Scientist: The target is a Post-SET domain-containing protein from an Actinomycetes bacterium: MTGRDEKPKPAERDLLSEVNAHVHAAARRFQGVEPEPDHWEFTCECGAPDCREAVSLTLAEYEAQRAAGQPVVAPGHRRHA

The starting antibody Fv, numbered sequentially along each chain, is: VH: EVQLVESGGGLVQPGGSLRLSCAASGFPLEVYYIHWVRQAPGKGLEWVARIDTFFRDTRYADSVKGRFTISADTSKNTAYLQMNSLRAEDTAVYYCSRSALVGDDVFRVWGQGTLVTVSS VL: DIQMTQSPSSLSASVGDRVTITCRASQDISKFLAWYQQKPGKAPKLLIYSADKLQSGVPSRFSGSRSGTDFTLTISSLQPEDFATYYCQQSKSDPLTFGQGTKVEIK

This is the structural model for those sequences.
Amino acid sequence: MTGRDEKPKPAERDLLSEVNAHVHAAARRFQGVEPEPDHWEFTCECGAPDCREAVSLTLAEYEAQRAAGQPVVAPGHRRHA
Amino acid sequence: EVQLVESGGGLVQPGGSLRLSCAASGFPLEVYYIHWVRQAPGKGLEWVARIDTFFRDTRYADSVKGRFTISADTSKNTAYLQMNSLRAEDTAVYYCSRSALVGDDVFRVWGQGTLVTVSS
Amino acid sequence: DIQMTQSPSSLSASVGDRVTITCRASQDISKFLAWYQQKPGKAPKLLIYSADKLQSGVPSRFSGSRSGTDFTLTISSLQPEDFATYYCQQSKSDPLTFGQGTKVEIK
């Protein structure tokens, strides 16, 4: 028996993308336009069961992924349609 | 710089109440899970509670359910642990820590801890 | 609940020794295991996450490995600053649980 009943399930890819958009928006408001390249922790959007890997990105790296239409995924992971 | 600072620890009698604070700086509270982890003197680590301000979701260890309440105030960038009906076995250093939002529950940033002593 | 059984509970070692600490999970936790170092009077510090990934800023003499539900922390050449207590922690399932700790003492 696990005690993780209320955590969002990894299969909810749209929700993980929404979580990461929230992280980006709040982090951008906090960091502003400052040049310091702080890394922020995002959660892998691959959608694989049991994937909860953190992905460390600067805000610029996250924005580049979004601009390219690419999901935020851990190394070697791929988003499933 | 990223920092968590706990406060509010002290001496309290059994059955009493205490409220701990965990002030975050260098990052906005709402983009991470915030946890409380405690350590009785000379003993190991015990996870106590977690809060998620995005989904407003809370979790507790069985040993504290019904007695402790974790909360957060994002406008003050601070999380709290309300501890009621305290018992001698709640005596510990209480740390707050953070982990990735909807992530791996790995404690990457820790505060310095605040001591709670429950004694007659 | 997932129990984490750490061994040994303590050990004595000399500077330069290779130190191995083990942690066993009571059920499968995949790679969701972290290792922490704690010195007296200080908060724990993350060393290893995802069983074998080194946290940023941690010396390369620390390494982790997994074989099924058995996990190992290795210090390849013990340094004076490595005398501390080490904890494993599973993050597969709530409640999050720690091993009981391994104290590494100077011989």
């Amino acid at each position: 028996m696990t005690g993780r009943d209320e955590k969002p399930k990894p299969a909810e890819r749209d929700l993980l993308s929404e979580v990461n958009a929230h992280v980006h928006a709040a982090a951008r408001r906090f960091q502003g336009v400052e040049p310091e390249p702080d890394h922020w922790e995002f959660t892998c959007e691959c959608g694989a069961p049991d994937c909860r890997e953190a992905v460390s990105l600067t805000l610029a790296e996250y924005e580049a992924q979004r601009a390219a239409g690419q999901p935020v995924v851990a190394p070697g992971h791929r988003r499933h349609a | 710089e990223v920092q968590l600072v706990e406060s509010g620890g002290g001496l309290v009698q059994p059955g009493g109440s205490l409220r701990l604070s965990c002030a975050a700086s260098g990052f906005p509270l709402e983009v991470y899970y915030i946890h409380w982890v405690r350590q009785a003197p000379g003993k190991g680590l015990e996870w106590v509670a977690r809060i998620d301000t995005f989904f407003r979701d809370t979790r507790y260890a069985d040993s504290v359910k019904g007695r402790f309440t974790i909360s957060a105030d994002t406008s003050k960038n601070t999380a709290y642990l309300q501890m009621n009906s305290l018992r001698a076995e709640d005596t510990a250093v209480y740390y707050c820590s953070r982990s990735a939002l909807v992530g791996d529950d790995v404690f990457r940033v820790w505060g310095q801890g605040t001591l709670v002593t429950v004694s007659s | 609940d997932i129990q984490m059984t750490q061994s040994p509970s303590s050990l004595s070692a000399s500077v330069g020794d290779r130190v191995t600490i083990t942690c066993r999970a009571s059920q499968d936790i995949s790679k969701f295991l972290a290792w922490y170092q704690q010195k007296p009077g200080k908060a724990p510090k993350l060393l290893i996450y995802s069983a074998d990934k080194l946290q940023s800023g941690v010396p390369s003499r620390f390494s982790g490995s997994r074989s099924g539900t058995d996990f190992t922390l290795t210090i390849s050449s013990l340094q004076p600053e490595d005398f501390a207590t080490y904890y494993c922690q599973q993050s597969k399932s709530d409640p999050l649980t720690f091993g009981q700790g391994t104290k590494v003492e100077i011989k």

Colleague: All structures and outcomes here are computed predictions, not laboratory measurements.

Scientist: What happens with heavy Pro28→Glu + Val31→Ala in CDR-H1, plus heavy Arg50→Tyr in CDR-H2?

Colleague: Together they are predicted to impair binding severely, and no reliable pose emerges. In the starting design, heavy Pro28 rests on the target's Ala26, Phe30 and Trp40, and heavy Val31 on Val23 and Trp40, while heavy Arg50 has no stable contact. Adding charge and removing bulk could spoil that hydrophobic patch, but no swap can be singled out.

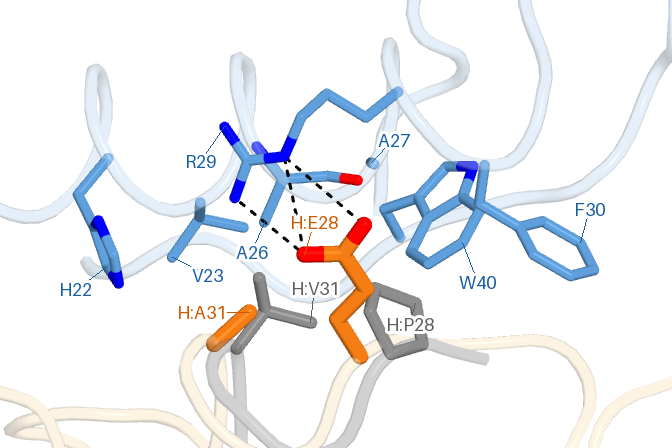
Heavy Pro28→Glu + Val31→Ala near target Val23, Ala26, Phe30 and Trp40, with old side chains gray, new ones orange and target residues blue. These views use one predicted model apiece and draw its polar contacts as dashes; some don't hold up in repeat predictions, and the text doesn't count them.

Scientist: And heavy Glu30→Trp, in CDR-H1?

Colleague: That is predicted to impair binding sharply, leaving the pose uncertain. The glutamate lies against His22 and Ala26 on the target's helix, with a backbone hydrogen bond to His22. A bulky indole may not fit there.

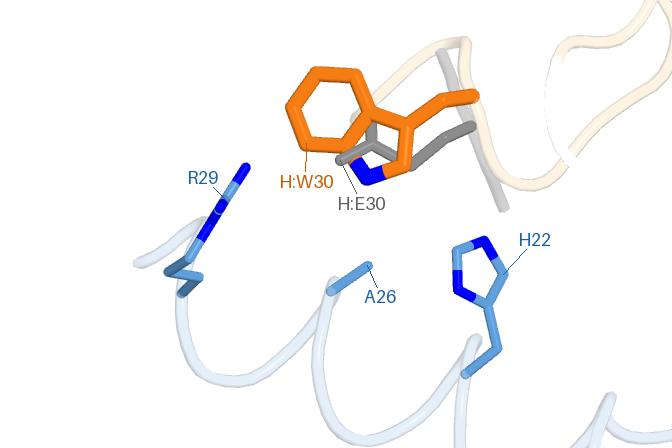
Heavy Glu30→Trp beside target His22, Ala26 and Arg29.

Scientist: What about heavy Asp57→Ile, in CDR-H2?

Colleague: It is predicted to improve binding and becomes the current lead. The aspartate sits close to the target's Glu6, while isoleucine makes no lasting contact. Relief of repulsion between two negative charges is a plausible reason in this setting.

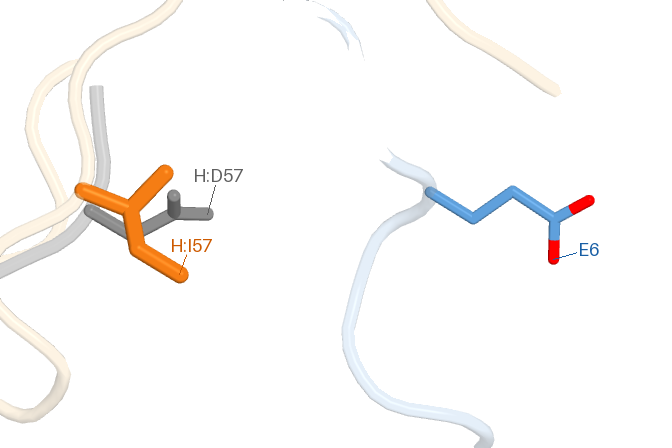
Heavy Asp57→Ile near target Glu6.

Scientist: How does heavy Ser99→Phe fare, in CDR-H3?

Colleague: The swap is predicted to impair binding, so it is dropped. Serine grazes the target's Glu41, and phenylalanine only brushes Lys7. The pose shifts, with some packing gained elsewhere, while heavy Phe27, Val31 and Tyr32 leave Trp40. The large ring seems to move the interface without finding a pocket of its own.

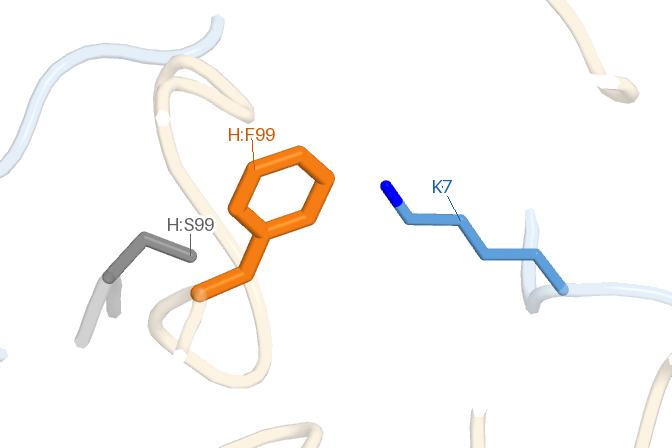
Heavy Ser99→Phe near target Lys7.

Scientist: Take heavy Phe27→Leu + Phe54→Ser + Asp104→Tyr, one in each heavy CDR.

Colleague: This design is predicted to impair binding greatly and has no trustworthy pose. In the current lead, heavy Phe27 touches the target's Trp40, heavy Phe54 covers Val19 and His22, and heavy Asp104 pairs backbone to backbone with Arg52. Serine would give up much nonpolar surface against the helix, though any of the three could be responsible.

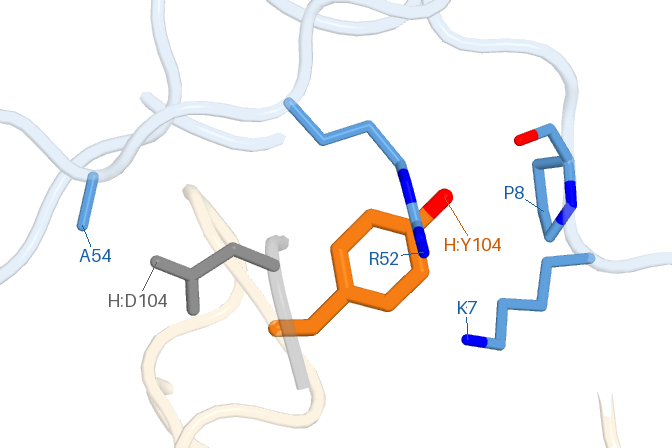
Heavy Asp104→Tyr, overlaid on the earlier pose, near target Lys7, Pro8, Arg52 and Ala54.

Scientist: What of heavy Gly26→Asp + Pro28→Gln in CDR-H1, plus light Lys53→Arg in CDR-L2?

Colleague: Those swaps are also predicted to impair binding severely, with no dependable pose. Heavy Gly26 skims the target's Phe30 and Trp40, next to heavy Pro28, and light Lys53 forms a salt bridge with Glu53. Arginine keeps that charge, so I suspect the polar groups placed at the aromatic patch. Both designs replacing the proline fare badly, but neither isolates it.

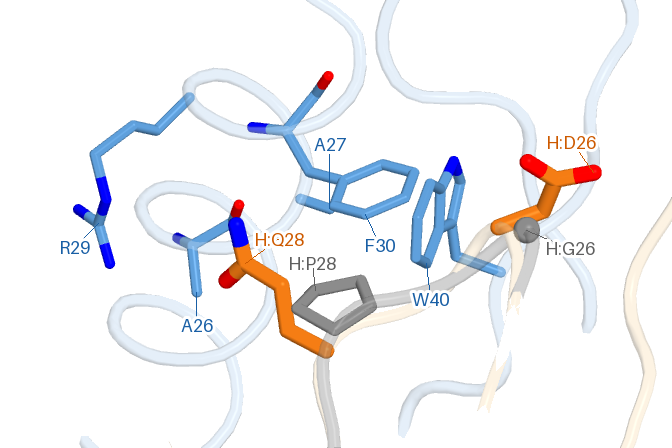
Heavy Pro28→Gln + Gly26→Asp, overlaid on the earlier pose, near target Ala26, Phe30 and Trp40.

Scientist: And light Phe32→His, in CDR-L1?

Colleague: Histidine is predicted to impair binding. Phenylalanine lies against Asp50 in a target loop; histidine keeps that contact, adds a hydrogen bond to it and reaches Arg52. Heavy Asp104 gains a salt bridge to Arg52, but CDR-H1 loses packing on Trp40. The local gains don't explain the result.

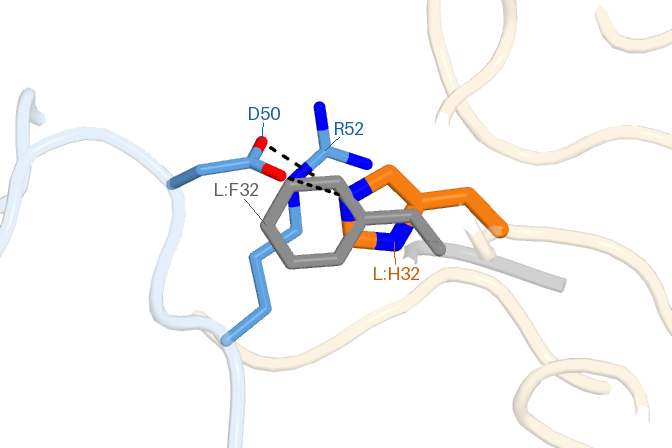
Light Phe32→His beside target Asp50 and Arg52.

Scientist: What does heavy Ala100→Ile do in CDR-H3?

Colleague: It is predicted to improve binding, and this design takes over as the current lead. Alanine's backbone hydrogen bond to the target's Glu41 gives way to isoleucine packing against Glu41 and Ala54, both on strands. The pose shifts, and heavy Tyr32 gains a hydrogen bond to Glu41. The branched side chain probably fills this surface better. Heavy Phe27, Val31 and Tyr32 leave Trp40 here too, so that loss alone can't account for the earlier setbacks.

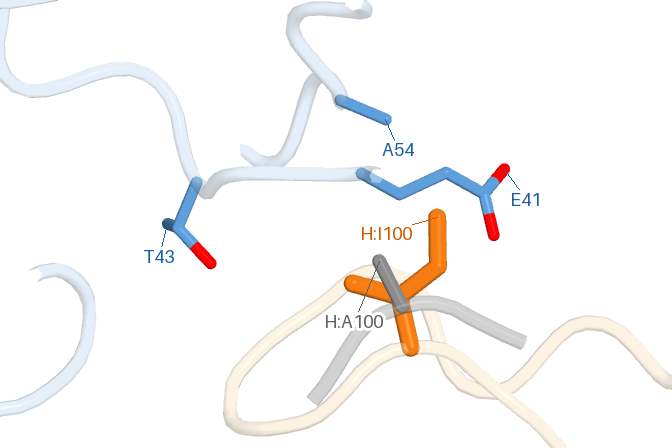
Heavy Ala100→Ile near target Glu41, Thr43 and Ala54.

Scientist: Back in CDR-L1, what about light Phe32→Tyr?

Colleague: On this lead, it is predicted to impair binding. Tyrosine stays against the target's Asp50 and hydrogen-bonds to its backbone, but gives up phenylalanine's packing on Arg52. Heavy Tyr32 also loses its bond to Glu41. Light Lys31 and Lys92 gain salt bridges to Glu53 and Asp50, apparently without compensating.

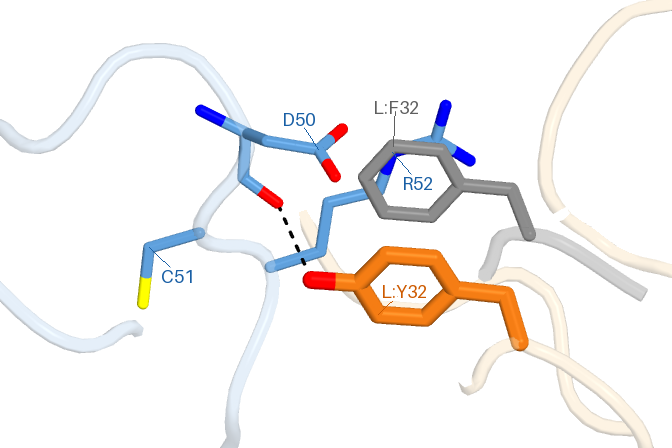
Light Phe32→Tyr beside target Asp50, Cys51 and Arg52.

Scientist: And heavy Arg56→Gly, in CDR-H2?

Colleague: Predicted binding is essentially unchanged, and the current lead stays. Neither residue keeps a contact with the target, which fits the lack of effect.

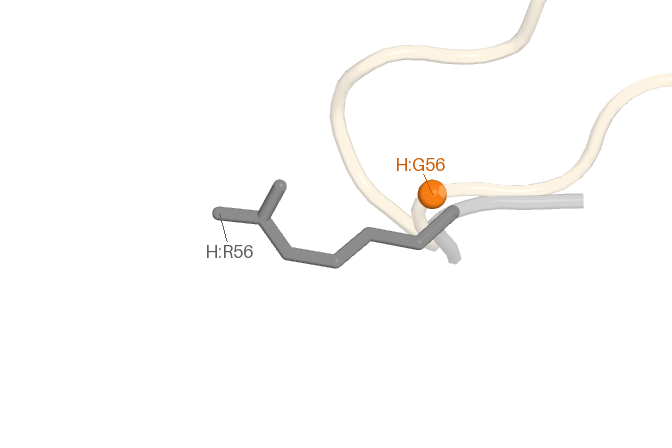
Heavy Arg56→Gly, with no target residue close enough to draw.

Scientist: How about heavy Phe54→Ile + Ile57→Leu in CDR-H2, plus heavy Val102→Pro + Gly103→Ala in CDR-H3?

Colleague: The set is predicted to impair binding. Heavy Ile54 keeps the target's His22 but loses Val19, and position 57 trades Met1 for Pro8. Heavy Pro102 touches Thr43 but lacks valine's packing on Val19 and its backbone hydrogen bond to Thr43, while position 103 still only grazes the target. As the pose moves, heavy Glu30 leaves His22. A looser hold on the helix may be the cost, though the swaps can't be separated.

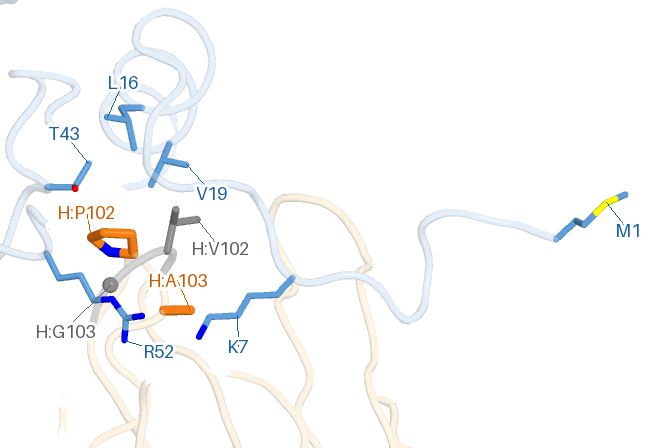
Heavy Val102→Pro + Gly103→Ala near target Val19, Thr43 and Arg52.

Scientist: What comes of heavy Val102→Met + Asp104→Ser in CDR-H3, plus light Lys92→Tyr in CDR-L3?

Colleague: This combination is predicted to improve binding and becomes the current lead. Methionine gives up the backbone bond to the target's Thr43 but spreads across Leu15, Leu16 and Val19, where valine reaches only Val19. Heavy Ser104 pairs backbone to backbone with Arg52, which the aspartate by now only brushes. Light position 92 keeps its backbone bond to Arg52. A long, flexible, nonpolar side chain should suit that helix face, but the credit belongs to the group.

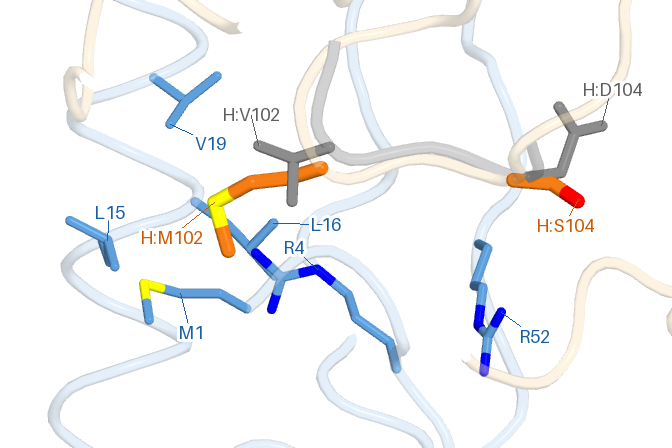
Heavy Val102→Met + Asp104→Ser near target Leu15, Leu16, Val19 and Arg52.

Scientist: And heavy Ile57→Asp + Asp105→Gly, plus light Phe32→Tyr + Tyr92→Trp?

Colleague: Together they are predicted to improve binding, so all four carry forward. Neither heavy position, in CDR-H2 and CDR-H3, holds a target contact before or after. The restored aspartate shows no close approach to Glu6, so its earlier penalty may depend on the pose.

Light Tyr32 now packs on the target's Arg52 and hydrogen-bonds to Glu53 and the backbones of Asp50 and Arg52. Light Trp92 trades a backbone bond for packing on Asp50 and Arg52, and light Ser91 loses its bond to Arg52. The two rings may work together around this loop. Since the tyrosine swap fares worse alone on an earlier lead, its value seems to depend on its surroundings.

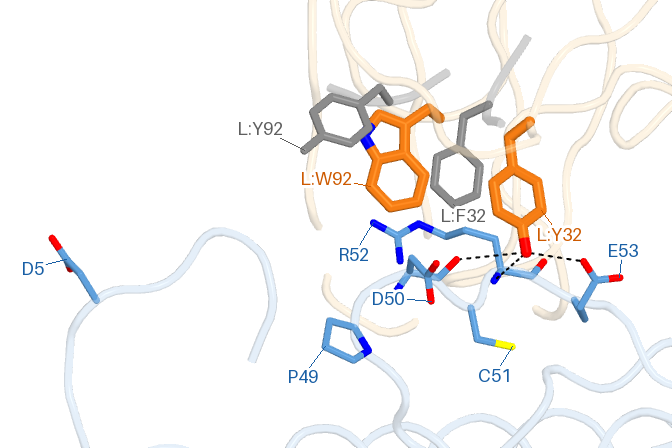
Light Phe32→Tyr + Tyr92→Trp beside target Asp50, Arg52 and Glu53.

Scientist: What about heavy Phe55→Ile, in CDR-H2?

Colleague: It makes little difference to predicted binding, and phenylalanine stays. Isoleucine keeps the target's Val19 but loses Leu15, and heavy Leu101 loses its backbone bond to Thr43. A smaller hydrophobic side chain appears sufficient here.

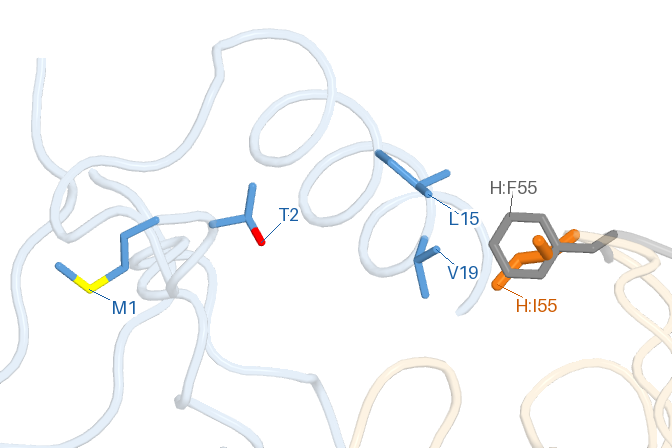
Heavy Phe55→Ile near target Leu15 and Val19.

Scientist: How does heavy Tyr33→Ser in CDR-H1 fare with light Lys31→Arg + Trp92→Ser?

Colleague: That design is predicted to impair binding heavily. Heavy position 33 has no stable target contact either way. Light Arg31 only grazes the target's Glu53, where lysine makes a salt bridge, and light Ser92 replaces tryptophan's packing with a backbone bond to Arg52. Light Tyr32 also loses its bond to Glu53, and heavy Glu30 its salt bridge to Arg29. A weakened hold on the loop is a likely cause, though heavy Tyr33 might also support the antibody's own shape.

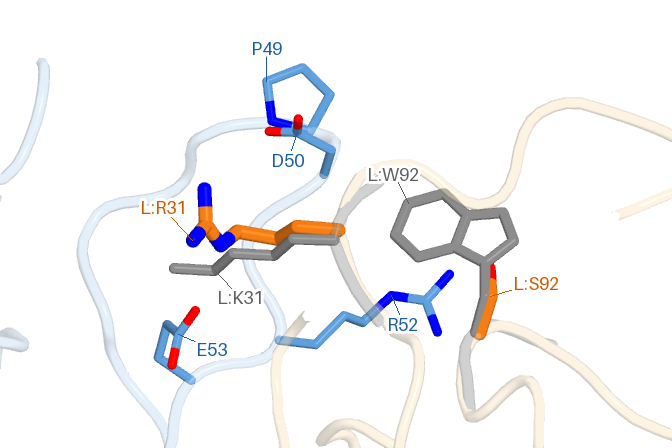
Light Trp92→Ser + Lys31→Arg near target Asp50, Arg52 and Glu53.

Scientist: And light Ser30→Asn, in CDR-L1?

Colleague: Predicted binding stays about level, so serine remains. Asparagine turns a glancing contact with the target's Asp50 into a hydrogen bond, which may gain little over bonding with water.

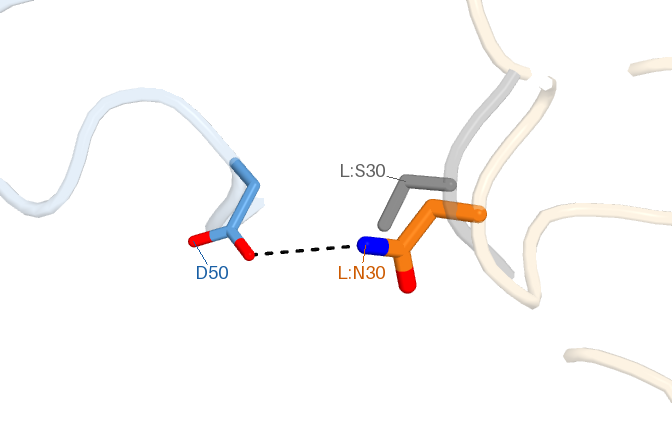
Light Ser30→Asn beside target Asp50.

Scientist: Which design is best overall?

Colleague: The one carrying heavy Ala100→Ile + Val102→Met + Asp104→Ser + Asp105→Gly and light Phe32→Tyr + Lys92→Trp. It is predicted to improve binding greatly over the start, with a confidently modelled interface. Its sequence is: VH: EVQLVESGGGLVQPGGSLRLSCAASGFPLEVYYIHWVRQAPGKGLEWVARIDTFFRDTRYADSVKGRFTISADTSKNTAYLQMNSLRAEDTAVYYCSRSILMGSGVFRVWGQGTLVTVSS VL: DIQMTQSPSSLSASVGDRVTITCRASQDISKYLAWYQQKPGKAPKLLIYSADKLQSGVPSRFSGSRSGTDFTLTISSLQPEDFATYYCQQSWSDPLTFGQGTKVEIK

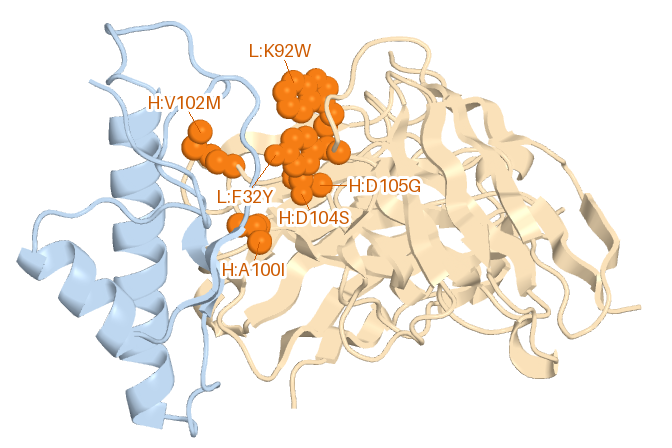
The final complex, with the target pale blue, the binder pale orange and side chains that differ from the start as orange spheres.

Scientist: So what does this target want from a binder?

Colleague: The predictions favor nonpolar coverage of its helix. Heavy Met102 spans Leu15, Leu16 and Val19, with heavy Phe54, Leu101 and a hydrophobic residue at 55 also meeting Val19. Heavy Val31 covers Val23, heavy Pro28 meets Ala26, Phe30 and Trp40, and heavy Glu30 bonds with His22 and Arg29.

On the strand, they favor heavy Ile100 packed against Glu41, with heavy Tyr32 and Arg108 as that glutamate's polar partners. At the loop from Asp50 to Glu53, they favor light Tyr32 and Trp92 together, light Lys31 facing Glu53, and backbone pairing between heavy Ser104 and Arg52.

They discourage large rings at heavy 30 and 99. Less certainly, since those swaps come in groups, they discourage polar replacements for heavy Pro28, shrinking heavy Phe54 or light Trp92, and proline at heavy 102. An extra hydrogen bond to Asp50 is not enough by itself to improve predicted binding.